# Mutating a nanobody against an acidobacterial DNA-binding protein

The target is a DNA-binding protein from Acidobacteriota, or possibly one domain of it.

Target sequence: MMLGKDTDTSQDPLSIARIRDLFLHPRPTYMPAAAAEAIGMSVEDVEGWMEVGELEGIVAAGAVVLPWDELVSFAMGFWEQADIEAALGADAADALPELLLLCDLEVRIPRIEVVALERLAARDGKSVDAVLASELRDLVSAQSEWLSRVIPGFEAALAWPY

The binder is a 125-residue nanobody, numbered sequentially rather than by an antibody scheme.

Starting sequence: QVQLVESGGGSVQAGGSLRLSCAASGKGNKPLAMGWFRQAPGKEREGVAALTTRKDTTYYADSVKGRFTVSLDNAKNTVYLQMNSLKPEDTALYYCAATTGGGSDPLDPDLYTYWGQGTQVTVSA

Predicted starting complex, target first:
């Protein structure tokens, strides 16, 4: 049995390098070609998403560019949080608000829910953690007005990276 | 790697309603757009309705605006097409599609990489 080798992980070195560069060495703005390289997408695809408004550019010095916060928000739509934090390693706390970092939660719930979560995760090609986190986000969002008043930094963390 | 399975098709009289569902599964990056396409006999596949998954922007063919609604349940990776006020010209094989790539027109079939096998919708006069 092979143990602990990097070649056994789901992330490749180029994806790790891209995540690390984008989160740890931000530029204020990115030309479409630079954005494409930063997130591992073709420039044609980046420009396509800009045209439909999924990536919102701004005009700077006569060119349309992508602000760092817009590019990060877009990339987090397809990079999973666990993969981002794995790529950042010990540097994750420097790159992300503390409230957004993954942490462990130990719960005791009926077996039927555990089995259901495992089957839903398998069906959708997601981890159980991702399936559960999505439902918890909905719960938290429904209470966000009150939570913003009682948790320091809550509103800013929800709005990050903006 | 993404598998798409449509359901909810059937026969209905003109003026009726149907709701199509498309469950996405499999490994890989989350789709950046999902949409519904249709193909009537002897015609080319055409875009019906689509949405982007981050900003939740919706797109509709002119022929269905005001009658059809596309929506996404991110928790279930399921996209829906609510079809109201159905007309005989809506009769077609309806396909769900998804893409992780970009393009300038979310209703363009060429943007889409992953396709379901289709579900038949038949609207009788």
């Amino acid at each position: 049995m092979m143990l602990g080798k990097d070649t056994d992980t789901s992330q490749d070195p180029l994806s790790i390098a891209r995540i690390r560069d984008l989160f740890l060495h931000p530029r204020p703005t990115y030309m479409p070609a630079a954005a494409a390289e930063a997130i591992g997408m073709s420039v044609e695809d980046v420009e396509g998403w800009m045209e439909v408004g999924e990536l919102e550019g701004i005009v700077a010095a006569g060119a349309v560019v992508l602000p760092w916060d817009e590019l990060v928000s877009f990339a987090m739509g397809f990079w999973e949080q666990a993969d981002i934090e794995a790529a950042l390693g010990a540097d994750a706390a420097d790159a992300l608000p503390e409230l957004l970092l993954l942490c462990d939660l130990e719960v005791r719930i009926p077996r039927i829910e555990v089995v259901a979560l495992e089957r839903l995760a398998a069906r959708d090609g997601k981890s159980v953690d991702a399936v559960l986190a999505s439902e918890l986000r909905d719960l938290v969002s429904a209470q966000s007005e009150w939570l913003s008043r009682v948790i320091p930094g809550f509103e800013a963390a929800l709005a990050w990276p903006y | 790697q993404v598998q798409l399975v449509e359901s909810g098709g059937g026969s209905v009289q003109a003026g009726g309603s149907l709701r199509l569902s498309c469950a996405a599964s499999g490994k890989g990056n989350k789709p950046l757009a999902m949409g519904w396409f249709r193909q009537a006999p002897g015609k080319e596949r055409e875009g019906v309705a689509a949405l982007t998954t981050r900003k939740d922007t919706t797109y509709y063919a002119d022929s269905v605006k005001g009658r059809f609604t596309v929506s996404l349940d991110n928790a279930k990776n399921t996209v829906y097409l609510q079809m109201n006020s159905l007309k005989p010209e809506d009769t077609a094989l309806y396909y769900c599609a998804a893409t992780t790539g970009g393009g300038s027109d979310p209703l363009d079939p060429d943007l889409y990489t992953y396709w379901g096998q289709g579900t038949q919708v038949t609207v009788s006069a």

The target's site is largely helical, combining hydrophobic W49, V52, F74 and F78 with acidic D45, E51, E54, E56, E70 and D124. All structures and outcomes here are computed, so experiments might find otherwise.

Each round mutates the parent sequence, the best design so far, and is compared with it. Residues belong to the binder unless labelled as the target's.

## Round 1: R54Y/Y59M

R54Y/Y59M underperforms in silico. In the parent's CDR2, R54 forms salt bridges with target E54 and E70, while Y59 hydrogen-bonds to the target's V52 backbone. The mutations remove a positive charge and a hydroxyl, either of which may matter. The variant has no reliable pose.

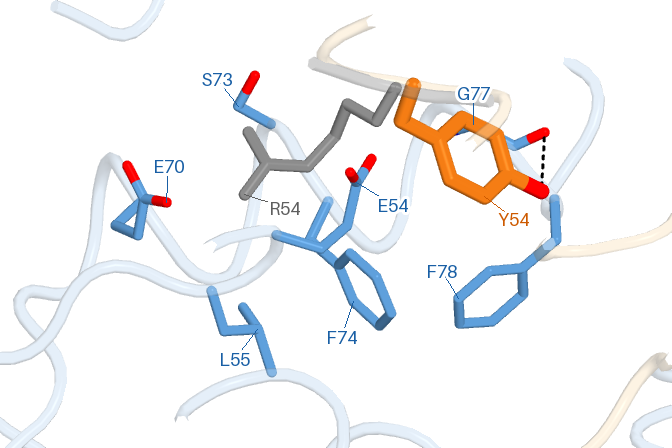
R54Y near target E54, E70, S73 and F74, with the old side chain gray, the new one orange and target residues blue. Here and below, any dashes link polar atoms that lie close in one sampled model; the text follows the consensus of the predictions, so the two can differ.

## Round 2: A33L/T57R

A33L/T57R is predicted to improve binding and becomes the parent sequence. In CDR1, leucine keeps alanine's contact with target W49 and offers more hydrophobic surface. In CDR2, T57 had no consistent partner, whereas R57 lies against target G53 and forms a salt bridge with target E56. Either could explain the gain.

The pose shifts, and the G26 backbone gains a hydrogen bond to target D124. Hydrogen bonds from N77 to target K126 and G101 to target W49 disappear, and R54 trades its salt bridge with target E54 for packing.

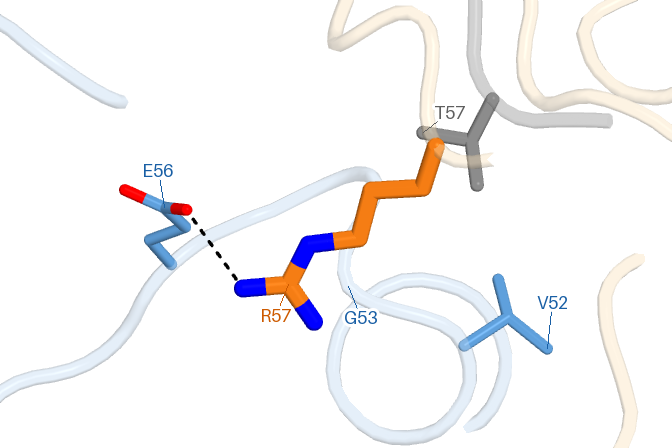
T57R beside target V52, G53 and E56.

## Round 3: G26Q/T52W

With G26Q/T52W, predicted binding is much weaker. T52 in CDR2 nestles against target E54 and hydrogen-bonds to it, and tryptophan may be too large there. Glutamine could also disturb the CDR1 backbone that meets target D124. Without a dependable pose, both remain inferences.

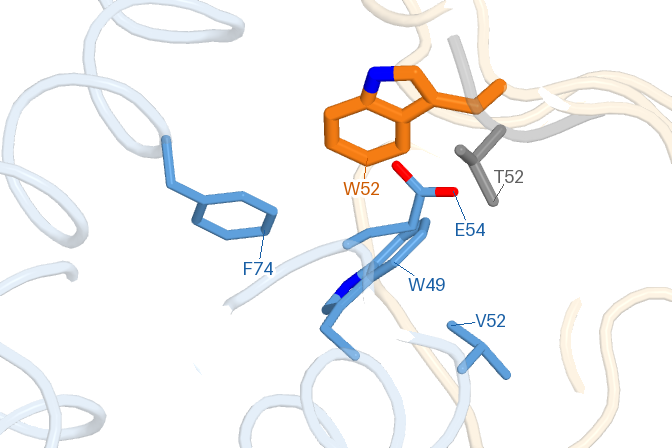
T52W with target W49, V52, E54 and F74.

## Round 4: T52A/G101D

T52A/G101D ranks worse and cannot be placed with confidence. Alanine lacks the hydroxyl that T52 offers target E54. G101 in CDR3 only grazes target D45 and W49, so aspartate there might introduce charge repulsion.

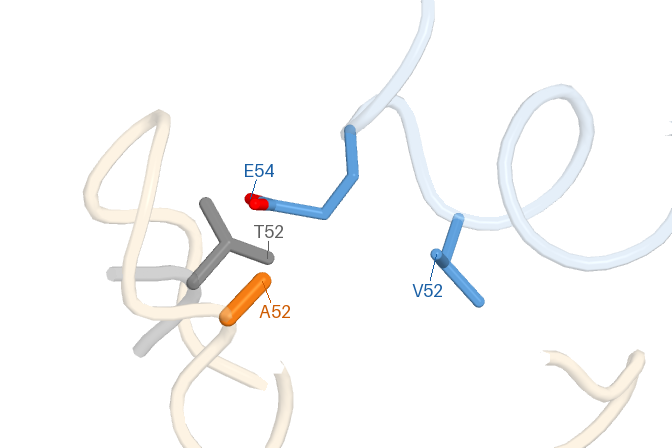
T52A next to target V52 and E54.

## Round 5: R54Y/G101P

R54Y/G101P underperforms badly in silico, with no trustworthy pose. The parent's R54 pairs with target E70, hydrogen-bonds to target S73, Y162 and the E54 backbone, and rests against target F74. Tyrosine is unlikely to reproduce that network, and proline may constrain the glycine-rich CDR3.

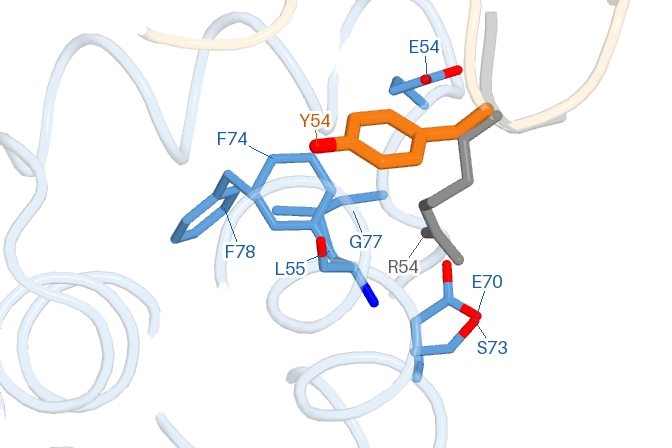
R54Y, laid onto the parent's pose, among target E54, E70, S73 and F74.

## Round 6: R54Y/T100N

Predicted binding is far weaker for R54Y/T100N, whose placement is uncertain. T100 in CDR3 merely brushes target W49, so the richly connected R54 seems the greater loss. R54Y has now fared poorly with three different partners, which implicates it without isolating it.

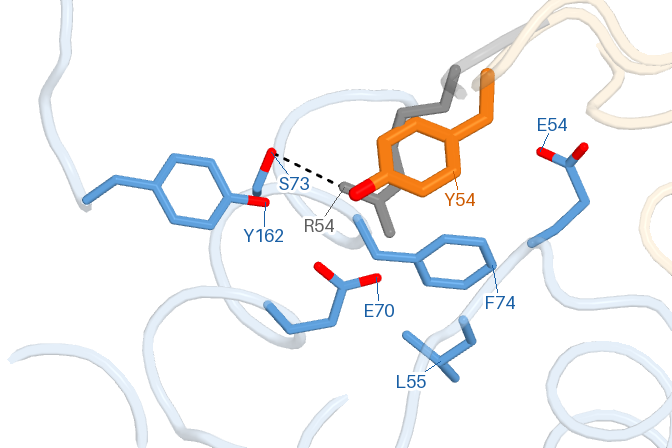
R54Y near target E54, E70, S73, F74 and Y162.

## Round 7: L33K/G103S

L33K/G103S is predicted to impair binding, and no convincing pose emerges. Lysine puts a charge where leucine met the ring of target W49, plausibly a poor exchange. G103 in CDR3 only skims target G48, E51 and V52, so its contacts say little about serine.

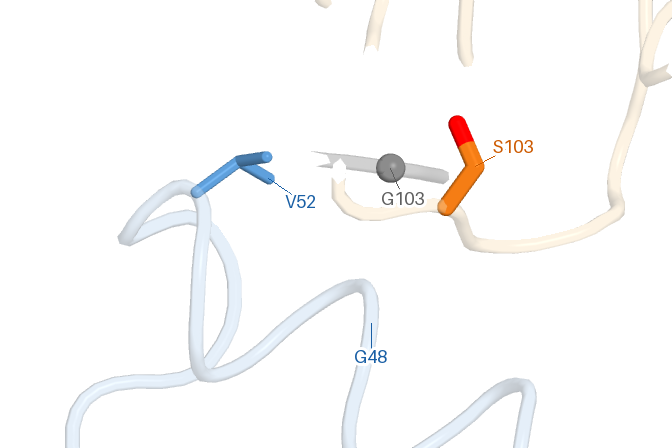
G103S beside target G48 and V52.

## Round 8: G26A/G102D

G26A/G102D ranks below the parent. A26 loses glycine's backbone hydrogen bond to target D124 and makes only glancing contact. In CDR3, D102 replaces a lightly touching glycine and brings negative charge close to target D45, where repulsion is likely. G101 regains its backbone hydrogen bond to target W49, apparently too little to compensate.

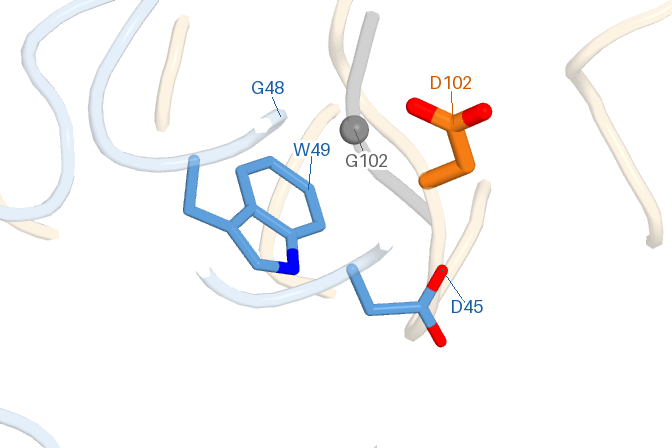
G102D with target D45, G48 and W49.

## Round 9: T52N/S104Y

T52N/S104Y is predicted to impair binding severely. Asparagine is polar, but its different shape may not preserve threonine's bond to target E54. S104 in CDR3 sits against target E51, where tyrosine could be crowded. The pose is too uncertain to separate these explanations.

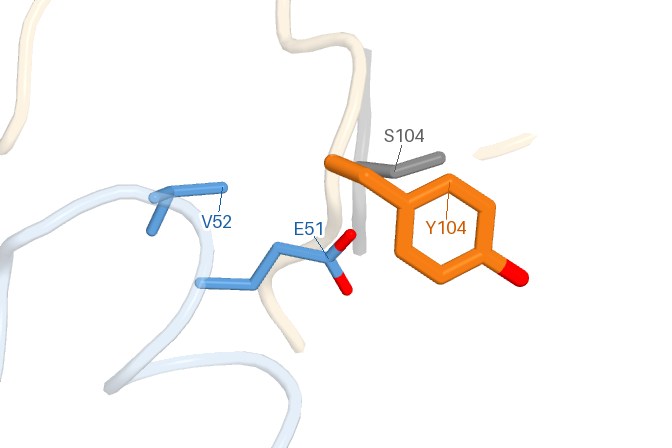
S104Y, laid onto the parent's pose, near target E51 and V52.

## Round 10: R54K/T100N

R54K/T100N ranks far worse, again without a reliable pose. Lysine keeps the charge but lacks arginine's flat guanidinium group, which can donate hydrogen bonds in several directions. Charge alone may be insufficient here, although T100N, shared with round 6, could also be responsible.

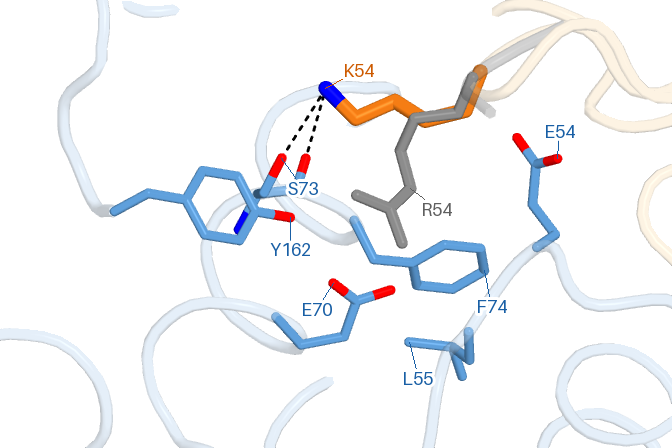
R54K among target E54, E70, S73, F74 and Y162.

## Round 11: L33F/T52P

For L33F/T52P, predicted binding is much weaker and the complex is poorly defined. A rigid phenyl ring may fit against target W49 less well than leucine. Proline removes the hydroxyl that bonds to target E54 and may distort CDR2.

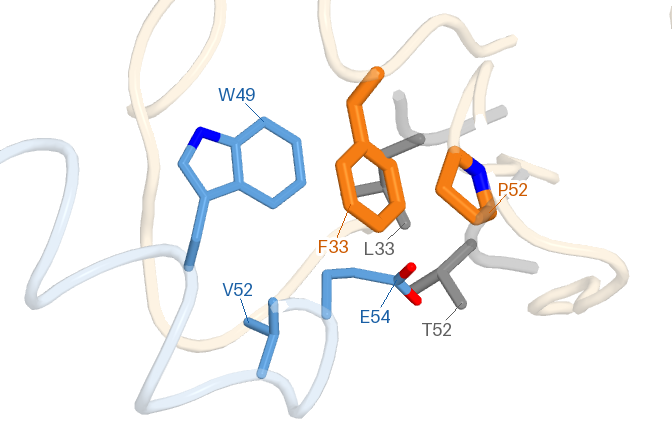
L33F/T52P with target W49, V52 and E54.

## Round 12: G102S/G103K

G102S/G103K ranks about level with the parent, which is retained. Where glycine made only light contact, S102 hydrogen-bonds to the target's D45 backbone and leans against target G48 and W49. K103 remains peripheral, grazing target G48 and V52 without a salt bridge. The added contacts bring no evident net benefit.

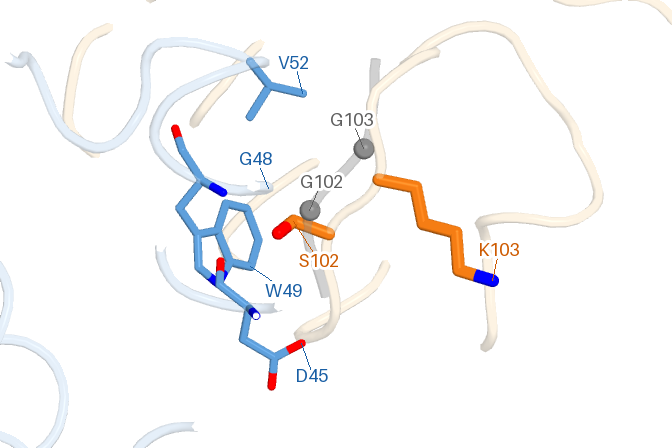
G102S/G103K along target D45, G48, W49 and V52.

## Round 13: K27Y/L33Y

K27Y/L33Y underperforms by a wide margin in silico and yields no credible pose. In the parent's CDR1, K27 contacts target G125, and tyrosine removes its charge and flexibility. Y33, like F33, may be too bulky beside target W49, though neither is tested alone.

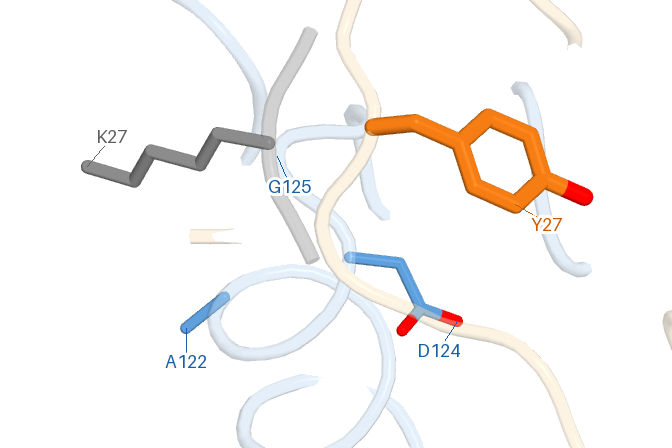
K27Y, laid onto the parent's pose, near target A122, D124 and G125.

## Round 14: L33M/K55Y

Predicted binding is weaker with L33M/K55Y. Methionine preserves the contact with target W49. In CDR2, Y55 still lies against target E54 and E56 and hydrogen-bonds to target E70, but lysine's salt bridges to target E56 and E70 are gone, as is its backbone bond to target E54. Losing positive charge at this acidic patch is the likelier cause.

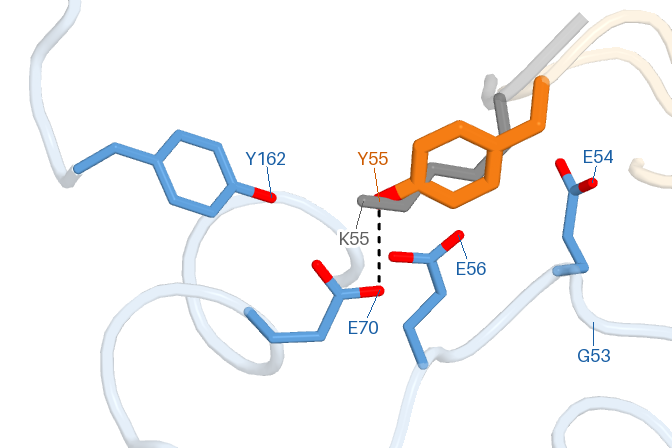
K55Y with target E54, E56 and E70.

## Round 15: G103S/P106L

G103S/P106L strongly outperforms the parent in silico and is carried forward. S103, like glycine, makes only faint contacts, now with target G48, W49 and V52. L106 in CDR3 meets target V52 as proline did, but with a flexible hydrophobic side chain and a freer backbone.

The pose shifts again. S25 settles against target D124, G26 now bonds to that residue's backbone, and K30 gains a hydrogen bond to the target's M76 backbone. K27 leaves target G125, and the R54 backbone loses its bond to target E54. The local contacts do not explain so large a gain, which may come from this repositioning. Neither mutation can be credited alone.

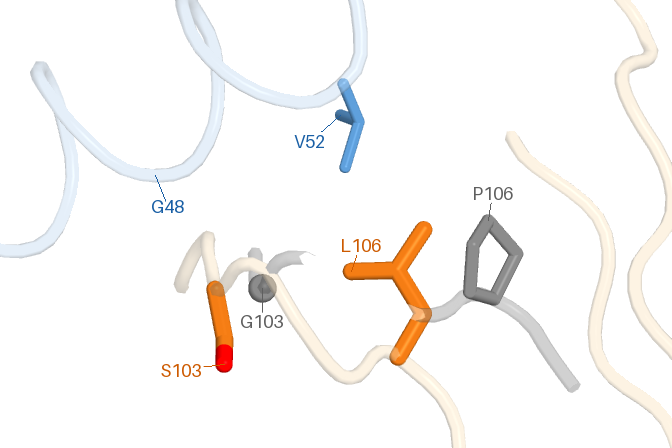
G103S/P106L near target G48 and V52.

## The final design

The best design overall carries A33L/T57R/G103S/P106L. It ranks far better than the start, and its predicted interface is confident.

Final sequence: QVQLVESGGGSVQAGGSLRLSCAASGKGNKPLLMGWFRQAPGKEREGVAALTTRKDRTYYADSVKGRFTVSLDNAKNTVYLQMNSLKPEDTALYYCAATTGGSSDLLDPDLYTYWGQGTQVTVSA

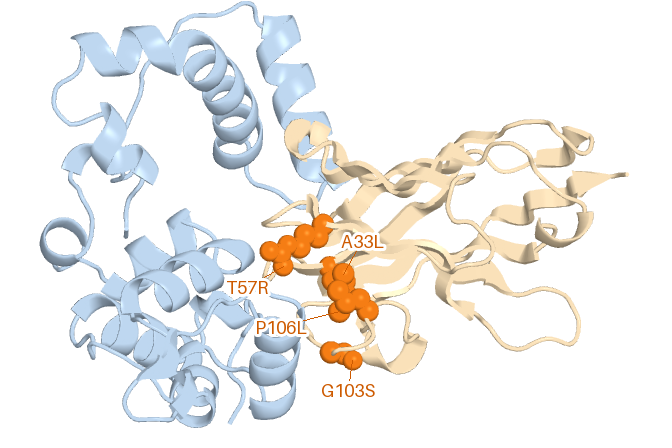
The whole final complex, with the target pale blue, the binder pale orange and side chains that differ from the start as orange spheres.

## What this target wants

The predictions favor aliphatic side chains on the target's hydrophobic surface: L32 against target W49, F74 and F78, L33 against target W49, and L106 against target V52. N29 and K30 also cover target F78.

At the acidic patch, they favor a polar, positively charged CDR2. In the final model, T52 hydrogen-bonds to target E54, R54 bonds to target S73 and the E54 backbone, and K55 and R57 form salt bridges with target E56 and E54, respectively. Elsewhere, small residues appear suitable: G26 and G102 bond through their backbones to target D124 and D45, and S104 fits against target E51.

The predictions disfavor replacing T52, R54 or K55, placing aromatic or charged residues at binder position 33, and adding aspartate at 101 or 102 near target D45. Because every mutation is tested in a pair, these preferences remain inferences.